# Substitutions in an antibody Fv against ribosomal protein eL30

The target was large ribosomal subunit protein eL30 from Methanosarcina acetivorans.

Target sequence: MMKMKINVDKSLIKAVKTGKVIVGANRTIDAAANGSAKMVVLASNCPEDIKKKIQATDIPVLEYEGTSVELGPVCGKPFTIAAMAILDVGESDILAATA

Starting Fv, with heavy (HC) and light (LC) chains each numbered sequentially: VH: QVQLQQSGPRLVRPSQTLSLTCAISGDSVDNYFYQWSWIRQSPSRGLEWLGRTAYVLGWRNDYAVSVKSRITVNPDTSRNQFTLQLNSVTPEDTALYYCARAYGDRDRDDPAFDYWGQGTLVTVSS VL: QSALTQPASVSGSPGQSITISCTGTSSDIGDYASVSWYQQHPDKAPKVLLYEDHYRASGVSSRFSGSKSGNTASLTISGLQAEDQADYHCSSDPTFEPYVFGGGTKLTVL

This is the structural model for those sequences.
């Protein structure tokens, strides 16, 4: 075990603060389809039609254990997040979560 | 049918607190899909977002930097409304005040501020 | 001072296309901020036209379209009609403030 298990919540906060992220199902689908996303994060209650569109791309997907109500506040946002795209991880180790 | 009905005084003296209320019908202020905002408009500054409240794992508030030290937005689930309090007003706070609903990013093609109150012209006069 | 810059006024003749620009810093617009557009007729509250850069709100004519390139978002109105005479506002949800608005653009239909 060369790598430690990451704390997903802390890694997401770091990516929001030091990297570049897009929130919203529509914009996430676009970023996945055009290849600008490094990874996509999906809330556990993300609607199946959105999941299918993202899974049709080659972009790595992190399935977040919490719902959209939990993902929003974890990212420091006062709203729900069903899907988000990470374009630049900044100082975050979040890519290790999709290993 | 969602409707936002505003109420509150239209004249406030300098240094006092401006208080406005937005009553919601057809939806609930604690509906986690939505955010509840105050926006004002003046001829010199155009539209200016002031702040919001939302119920997402508890009540969460965001305020514009320009008013952050003076503003409070308070939800009231029992009356299904939310209020604006802006302290220490000056004539520069004279504006047409709106409350508005925004959709939080859930998963779909929803508009940003899709329902607005009727507007309340507040004059701050010395 | 508005965080987003719009032209104060634009004009066009019926049937023409016009474009209204909305420019900010990279943190205010750029690839990562969500841009919305609102139409406001006199004595009325604003009405959302576009959200998330280019998606049309329910019931909005396809004559309204949006795009974003670099730090500039654009609203294009094709087939200009007299009813399009109104004020137009852009907004974004930038990194450090949840929402900012442009100064607004008065569209006159000649």

All structures and outcomes here were computed predictions, and none was measured in a laboratory.

## HC Asp107Ile

HC Asp107Ile was predicted to be damaging, so the starting design remained the parent sequence. In CDR-H3, the aspartate had only grazed target Ala25, Pro47 and Ile50. Isoleucine rested against Ile50 and formed a backbone-to-backbone hydrogen bond with Ala25, while LC Tyr32 lost target Ile22. These mixed changes did not clearly explain the decline.

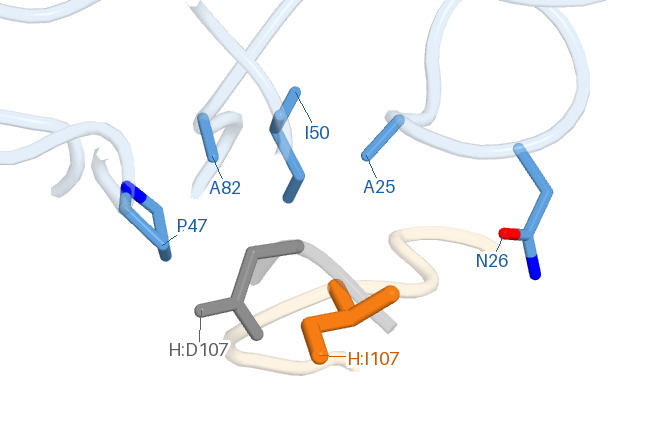
HC Asp107Ile is shown with the old side chain in gray, the new one in orange, and target Ala25, Pro47 and Ile50 in blue. Each close-up shows one of several predicted models, with close polar atoms joined by dashes; some don't hold up in repeat predictions, and the text doesn't count them.

## HC Phe33Tyr

HC Phe33Tyr was predicted to be tolerated, without enough benefit to be kept. The CDR-H1 phenylalanine had made no consistent contact, and tyrosine, with its added hydroxyl, just reached target Thr80. Elsewhere, target Asn26 gained a hydrogen bond with HC Asp109 and lost one with LC Glu52, perhaps an even exchange.

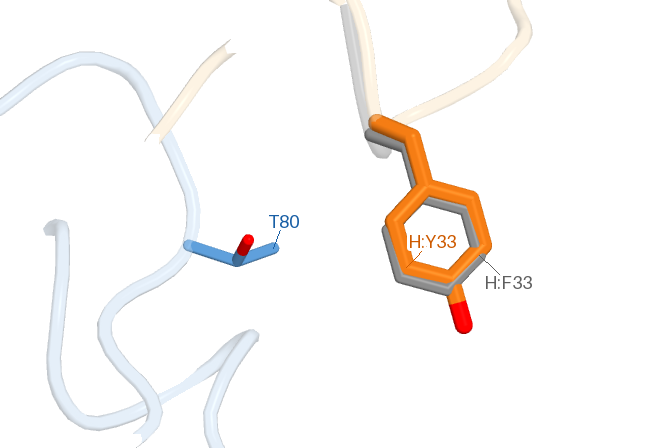
HC Phe33Tyr is shown beside target Thr80.

## HC Gln35Thr

By the score, HC Gln35Thr was level with the parent sequence, which stayed in place. Glutamine and the shorter threonine both lay against target Phe79, suggesting that this CDR-H1 contact did not require an amide. New contacts from HC Arg106 to target Ser68 and Ala82 brought no net gain.

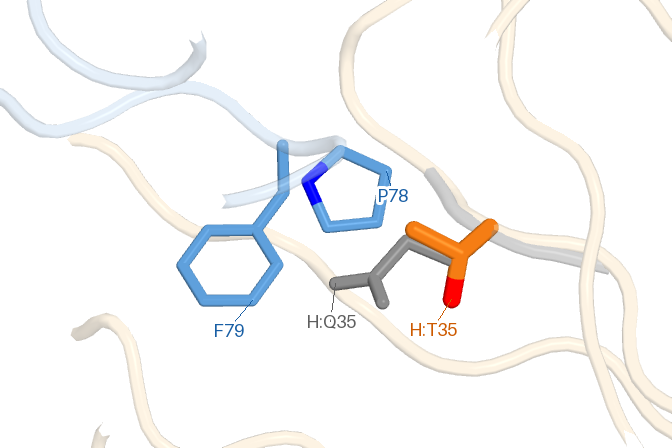
HC Gln35Thr appears with target Pro78 and Phe79.

## HC Asp107Tyr

HC Asp107Tyr was expected neither to help nor to hurt, and was set aside. Tyrosine settled against target Pro47 and Ile50, which aspartate had only brushed, and neighboring HC Arg108 formed a backbone hydrogen bond with target Ala25. An aromatic ring suits such nonpolar side chains, but covering them was not sufficient here.

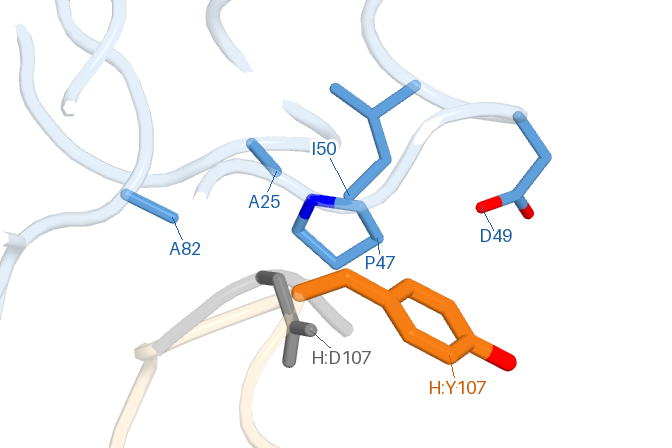
HC Asp107Tyr is drawn near target Pro47, Asp49 and Ile50.

## LC Tyr32Met

The LC Tyr32Met mutant was predicted to be neutral and was not retained. In CDR-L1, tyrosine had lain across target Lys20, Ile22 and Leu87. Methionine kept only the Lys20 contact and the hydrogen bond from its own backbone to target Arg27. The ring therefore seemed dispensable, although new heavy-chain contacts around target Phe79 may have compensated.

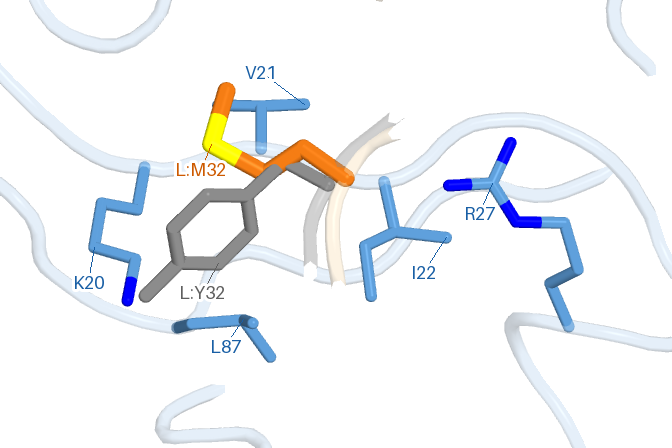
LC Tyr32Met is shown among target Lys20, Ile22, Arg27 and Leu87.

## HC Gln35Ile

HC Gln35Ile made little difference by the score, leaving the parent sequence unchanged. Isoleucine preserved glutamine's contact with target Phe79, as a hydrophobic side chain readily could. The binder shifted, bringing HC Arg106 against target Pro47 and taking HC Arg60 off target Pro78, with no overall advantage.

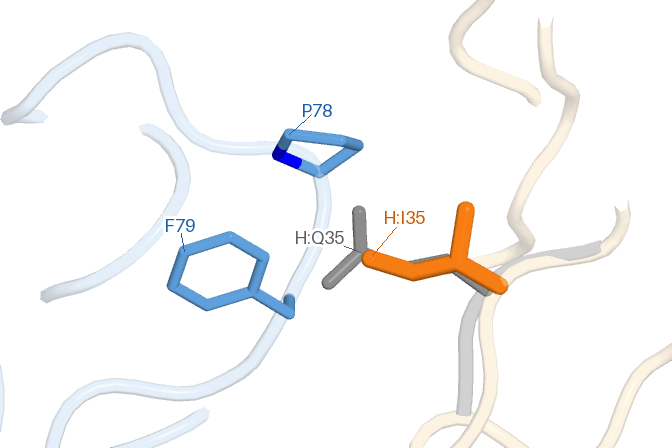
HC Gln35Ile is drawn beside target Pro78 and Phe79.

## HC Val56Leu/Arg106Asp/Asp107Tyr

HC Val56Leu/Arg106Asp/Asp107Tyr was superior by the score and became the parent sequence. In CDR-H2, leucine retained valine's contacts with target Val69, Pro73 and Phe79 and extended to Pro78, covering more of this hydrophobic patch. In CDR-H3, Arg106 had lacked a stable partner, whereas the shorter aspartate fitted against target Pro47 and Ala82 and hydrogen-bonded to Ser68. HC Tyr107 replaced glancing contacts with firmer ones to target Pro47, Asp49 and Ile50, including a hydrogen bond to Asp49.

The tyrosine alone had been neutral, so the gain presumably required at least one of the other substitutions. Their individual shares could not be separated.

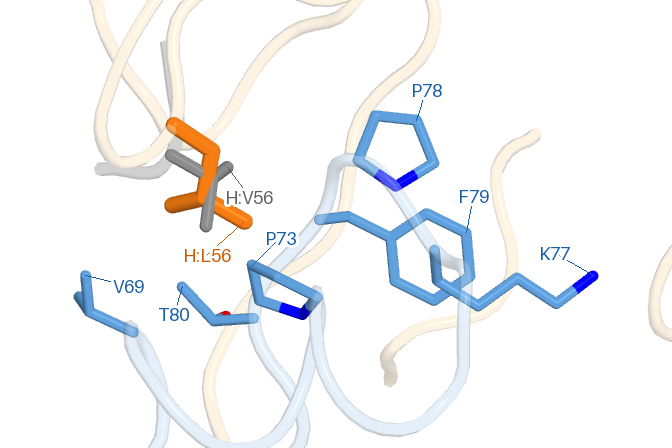
HC Val56Leu is shown with target Val69, Pro73, Pro78 and Phe79.

## HC Gln35Thr and LC Tyr55Lys/Phe96Asp

Combining HC Gln35Thr with LC Tyr55Lys/Phe96Asp was expected to hurt, and the mutant was dropped. Threonine still met target Phe79 but lacked the Pro78 contact that glutamine made in this parent sequence. In CDR-L2, lysine only skimmed target Asn26, where tyrosine had rested. In CDR-L3, aspartate gave up phenylalanine's contacts with target Val16, Cys75 and Gly76. The pose also moved, and HC Asp106 lost its hydrogen bond to target Ser68, so the cost may have been spread across the interface.

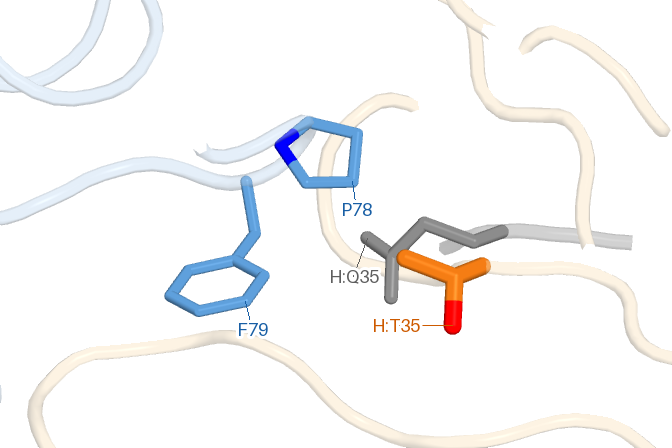
HC Gln35Thr is pictured next to target Pro78 and Phe79.

## HC Arg60Leu

HC Arg60Leu was predicted to be tolerated but was not carried forward. The CDR-H2 arginine had spanned target Pro73 and Pro78, while the shorter leucine reached only Pro78. A positive charge seemed unnecessary here, though a new salt bridge between HC Asp109 and target Arg27 may have offset some loss.

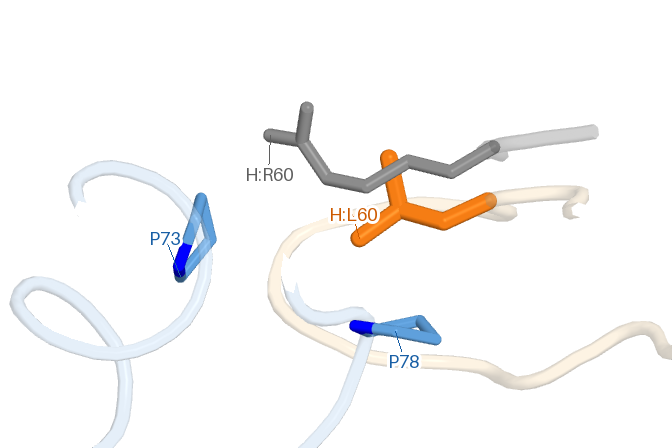
HC Arg60Leu appears alongside target Pro73 and Pro78.

## HC Arg52Trp

Neither help nor harm was expected from HC Arg52Trp, and arginine stayed. Tryptophan leaned on target Pro78 as the CDR-H2 arginine had, finding no further partner for its large ring. Elsewhere, LC Asp31 gained a salt bridge with target Lys20, while HC Asp106 lost its hydrogen bond to target Ser68.

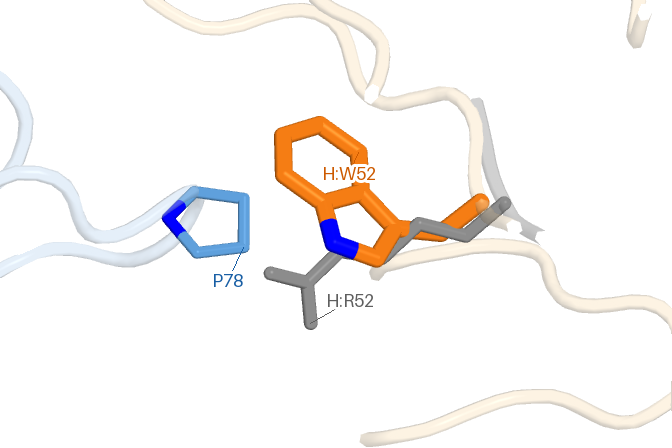
HC Arg52Trp is shown with target Pro78.

## LC Tyr32Glu

LC Tyr32Glu was predicted to be advantageous and entered the parent sequence. Glutamate preserved the contact with target Lys20 and the backbone hydrogen bond to Arg27, and added a hydrogen bond to the backbone of target Val21. A carboxylate can accept a bond from a backbone NH and also suits basic neighbors. Since methionine had been neutral in the starting design, this polar chemistry was a likelier explanation than removal of the ring.

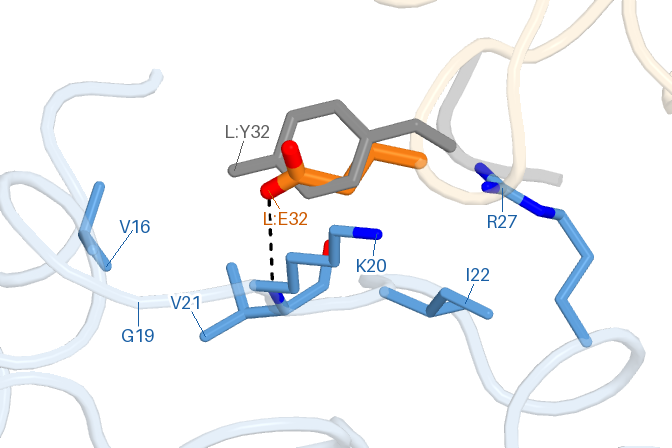
LC Tyr32Glu is drawn with target Lys20, Val21 and Arg27.

## HC Gln35Val

HC Gln35Val roughly matched the parent sequence by the score and was not adopted. Valine lost glutamine's contact with target Phe79 and scarcely reached Pro78. Meanwhile, CDR-H3 gained hydrogen bonds to target Thr80 and Gly24 as HC Asp106 left Pro47 and Ala82. Taken with threonine and isoleucine, valine suggested that HC position 35 was permissive.

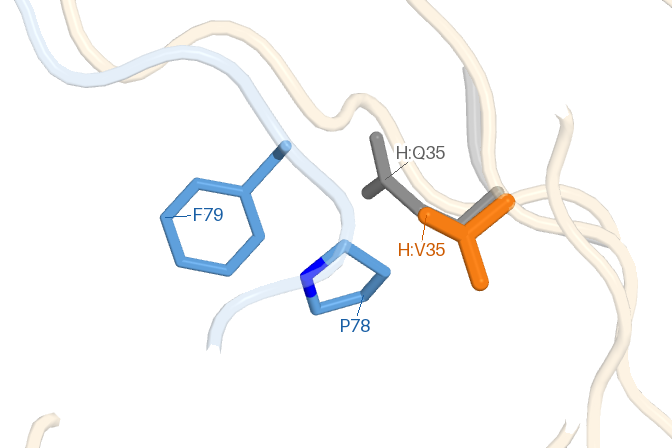
HC Gln35Val appears near target Pro78 and Phe79.

## LC Ser34Asp

The LC Ser34Asp mutant was inferior by the score and was discarded. The CDR-L1 serine had sat against target Arg27, and aspartate added a salt bridge to that contact. However, HC Asp106 lost target Pro47, LC Tyr55 lost target Asn26, and HC Arg52 came close to the similarly charged target Lys77. These costs elsewhere may have outweighed an attractive local pairing.

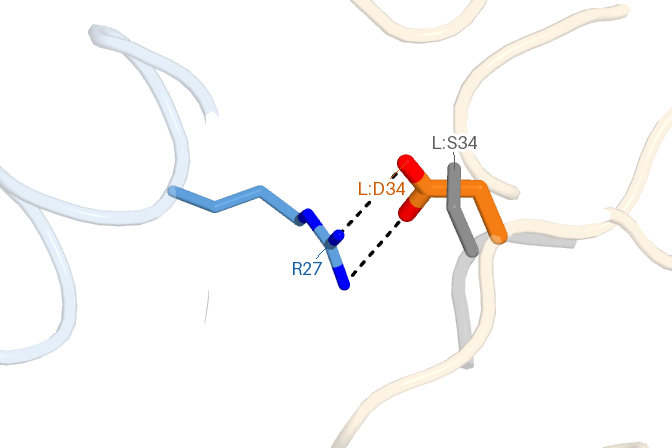
LC Ser34Asp is shown beside target Arg27.

## HC Val29Ile

HC Val29Ile was expected to help slightly and was carried into the parent sequence. Neither valine nor isoleucine at this CDR-H1 position made lasting contact with the target. On the other chain, LC Phe96 regained contact with target Val16, Cys75 and Gly76. The extra carbon may have adjusted how the Fv sat, but no direct contact explained the small gain.

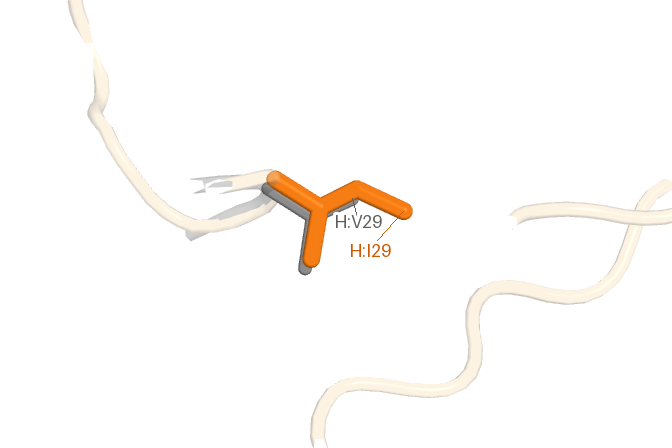
HC Val29Ile is shown with no target residue near enough to draw.

## LC Tyr55Lys/Thr95Ile/Phe96Thr

LC Tyr55Lys/Thr95Ile/Phe96Thr was predicted to be tolerated, and the parent sequence stood. Lysine maintained tyrosine's contact with target Asn26. Isoleucine, lacking a hydroxyl, lost the hydrogen bond from LC Thr95 to the backbone of target Val21 and only brushed Val16, Val21 and Lys77. Threonine at LC position 96 made none of phenylalanine's contacts. Why these CDR-L3 losses cost so little was unclear.

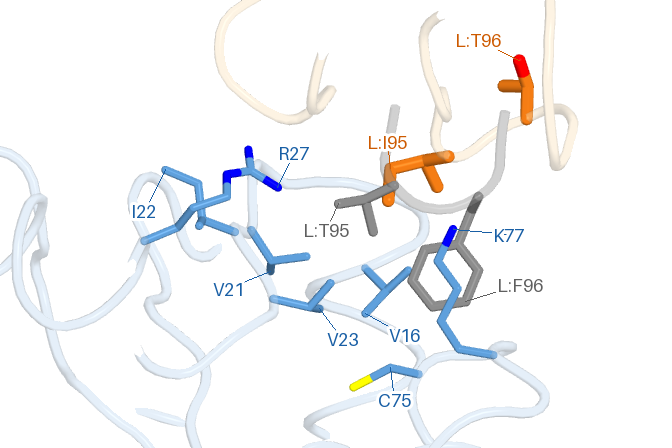
LC Thr95Ile/Phe96Thr is drawn with target Val16, Val21, Cys75 and Lys77.

## HC Arg108Ser

By the score, HC Arg108Ser was neither superior nor inferior, and it was not kept. Arginine had made only a faint contact with target Asn26, and serine was similarly loose against Gly24, Ala25 and Asn26. This CDR-H3 side chain appeared to contribute little through its length or charge.

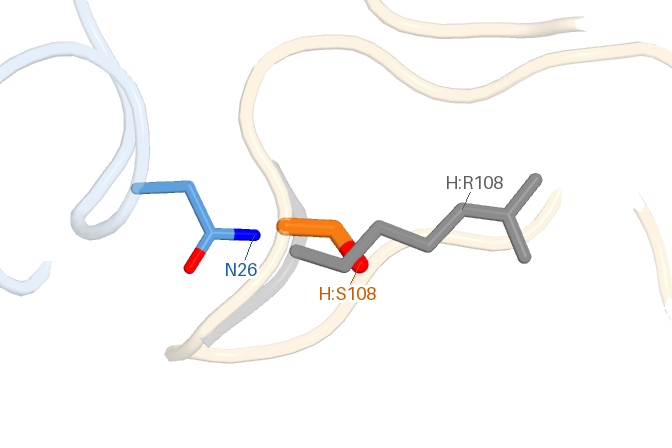
HC Arg108Ser is pictured with target Asn26.

## LC Phe96Asp

On its own, LC Phe96Asp was predicted to be neutral, and phenylalanine was retained. Aspartate again abandoned target Val16, Cys75 and Gly76, suggesting that the ring's contacts there were worth little. The earlier decline with this substitution therefore probably depended on its accompanying substitutions or on the different parent sequence.

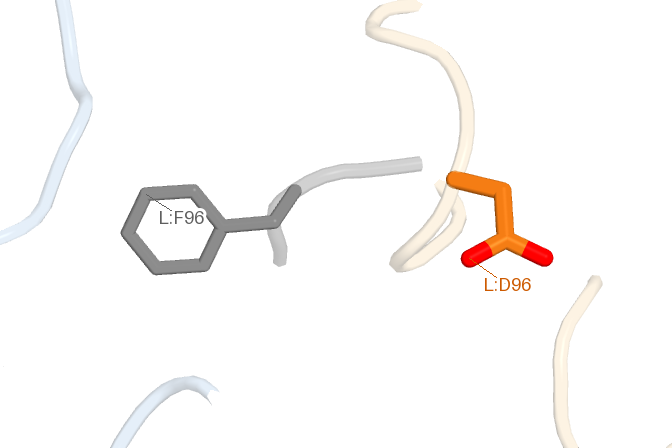
LC Phe96Asp is shown with the old binder overlaid on the new pose and no target residue close enough to draw.

## HC Leu57Ser/Asp110Gly and LC Thr95Ile

HC Leu57Ser/Asp110Gly together with LC Thr95Ile was predicted to be damaging and was rejected. In CDR-H2, leucine had covered target Val69 and Glu70, whereas the small, polar serine hardly reached Val69. HC position 110 had no regular partner before or after, though glycine could have loosened CDR-H3, where Asp106 lost target Pro47 and Ser68. LC Ile95 met target Val21 and Val23, trading threonine's hydrogen bond to Val21 for one from its own backbone to target Lys77. Lost hydrophobic cover and loop flexibility were both plausible causes, but neither was isolated.

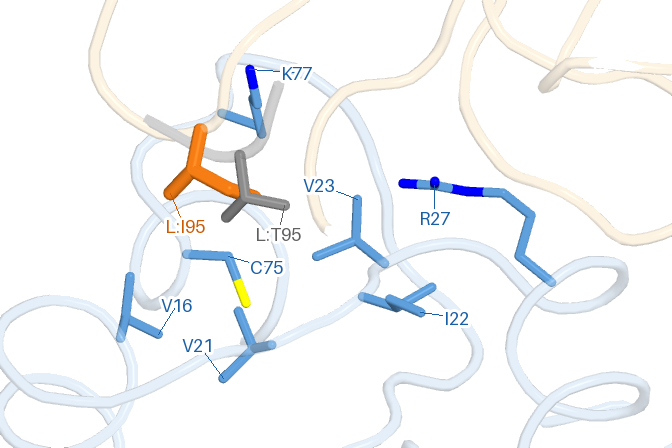
LC Thr95Ile appears with target Val21, Val23 and Lys77.

## The final design

The best design carried HC Val29Ile/Val56Leu/Arg106Asp/Asp107Tyr and LC Tyr32Glu. It was far superior to the start by the score, and its interface was predicted with moderate confidence.

Final sequence: VH: QVQLQQSGPRLVRPSQTLSLTCAISGDSIDNYFYQWSWIRQSPSRGLEWLGRTAYLLGWRNDYAVSVKSRITVNPDTSRNQFTLQLNSVTPEDTALYYCARAYGDDYRDDPAFDYWGQGTLVTVSS VL: QSALTQPASVSGSPGQSITISCTGTSSDIGDEASVSWYQQHPDKAPKVLLYEDHYRASGVSSRFSGSKSGNTASLTISGLQAEDQADYHCSSDPTFEPYVFGGGTKLTVL

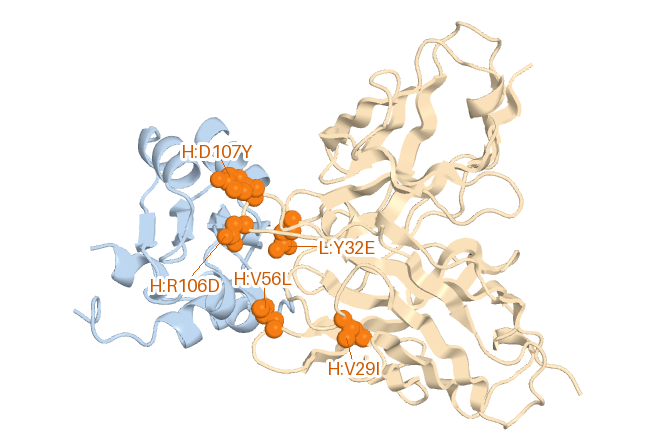
The final complex is shown with the target in pale blue, the binder in pale orange and the substituted side chains as orange spheres.

## What this target wants from a binder

The predictions favored hydrophobic cover over target Val69, Pro73, Pro78 and Phe79, supplied by HC Leu56 and Leu57 with neighbors such as HC Tyr32. In CDR-H3, they favored a short hydrogen-bond acceptor at HC 106 for target Ser68, together with a tyrosine at HC 107 for target Pro47, Asp49 and Ile50. The benefit at HC 56, 106 and 107 was seen only as a set. At LC 32, the preference was for an acidic side chain able to reach the backbone of target Val21, near Lys20 and Arg27. Isoleucine at HC 29 added a slight, apparently indirect advantage.

The single substitutions tried at HC 33, 35, 52, 60 and 108 and at LC 96 changed little. The predictions argued against isoleucine at HC 107, aspartate at LC 34 despite its salt bridge, and combinations that thinned nonpolar contacts while drawing HC Asp106 away from target Pro47 and Ser68.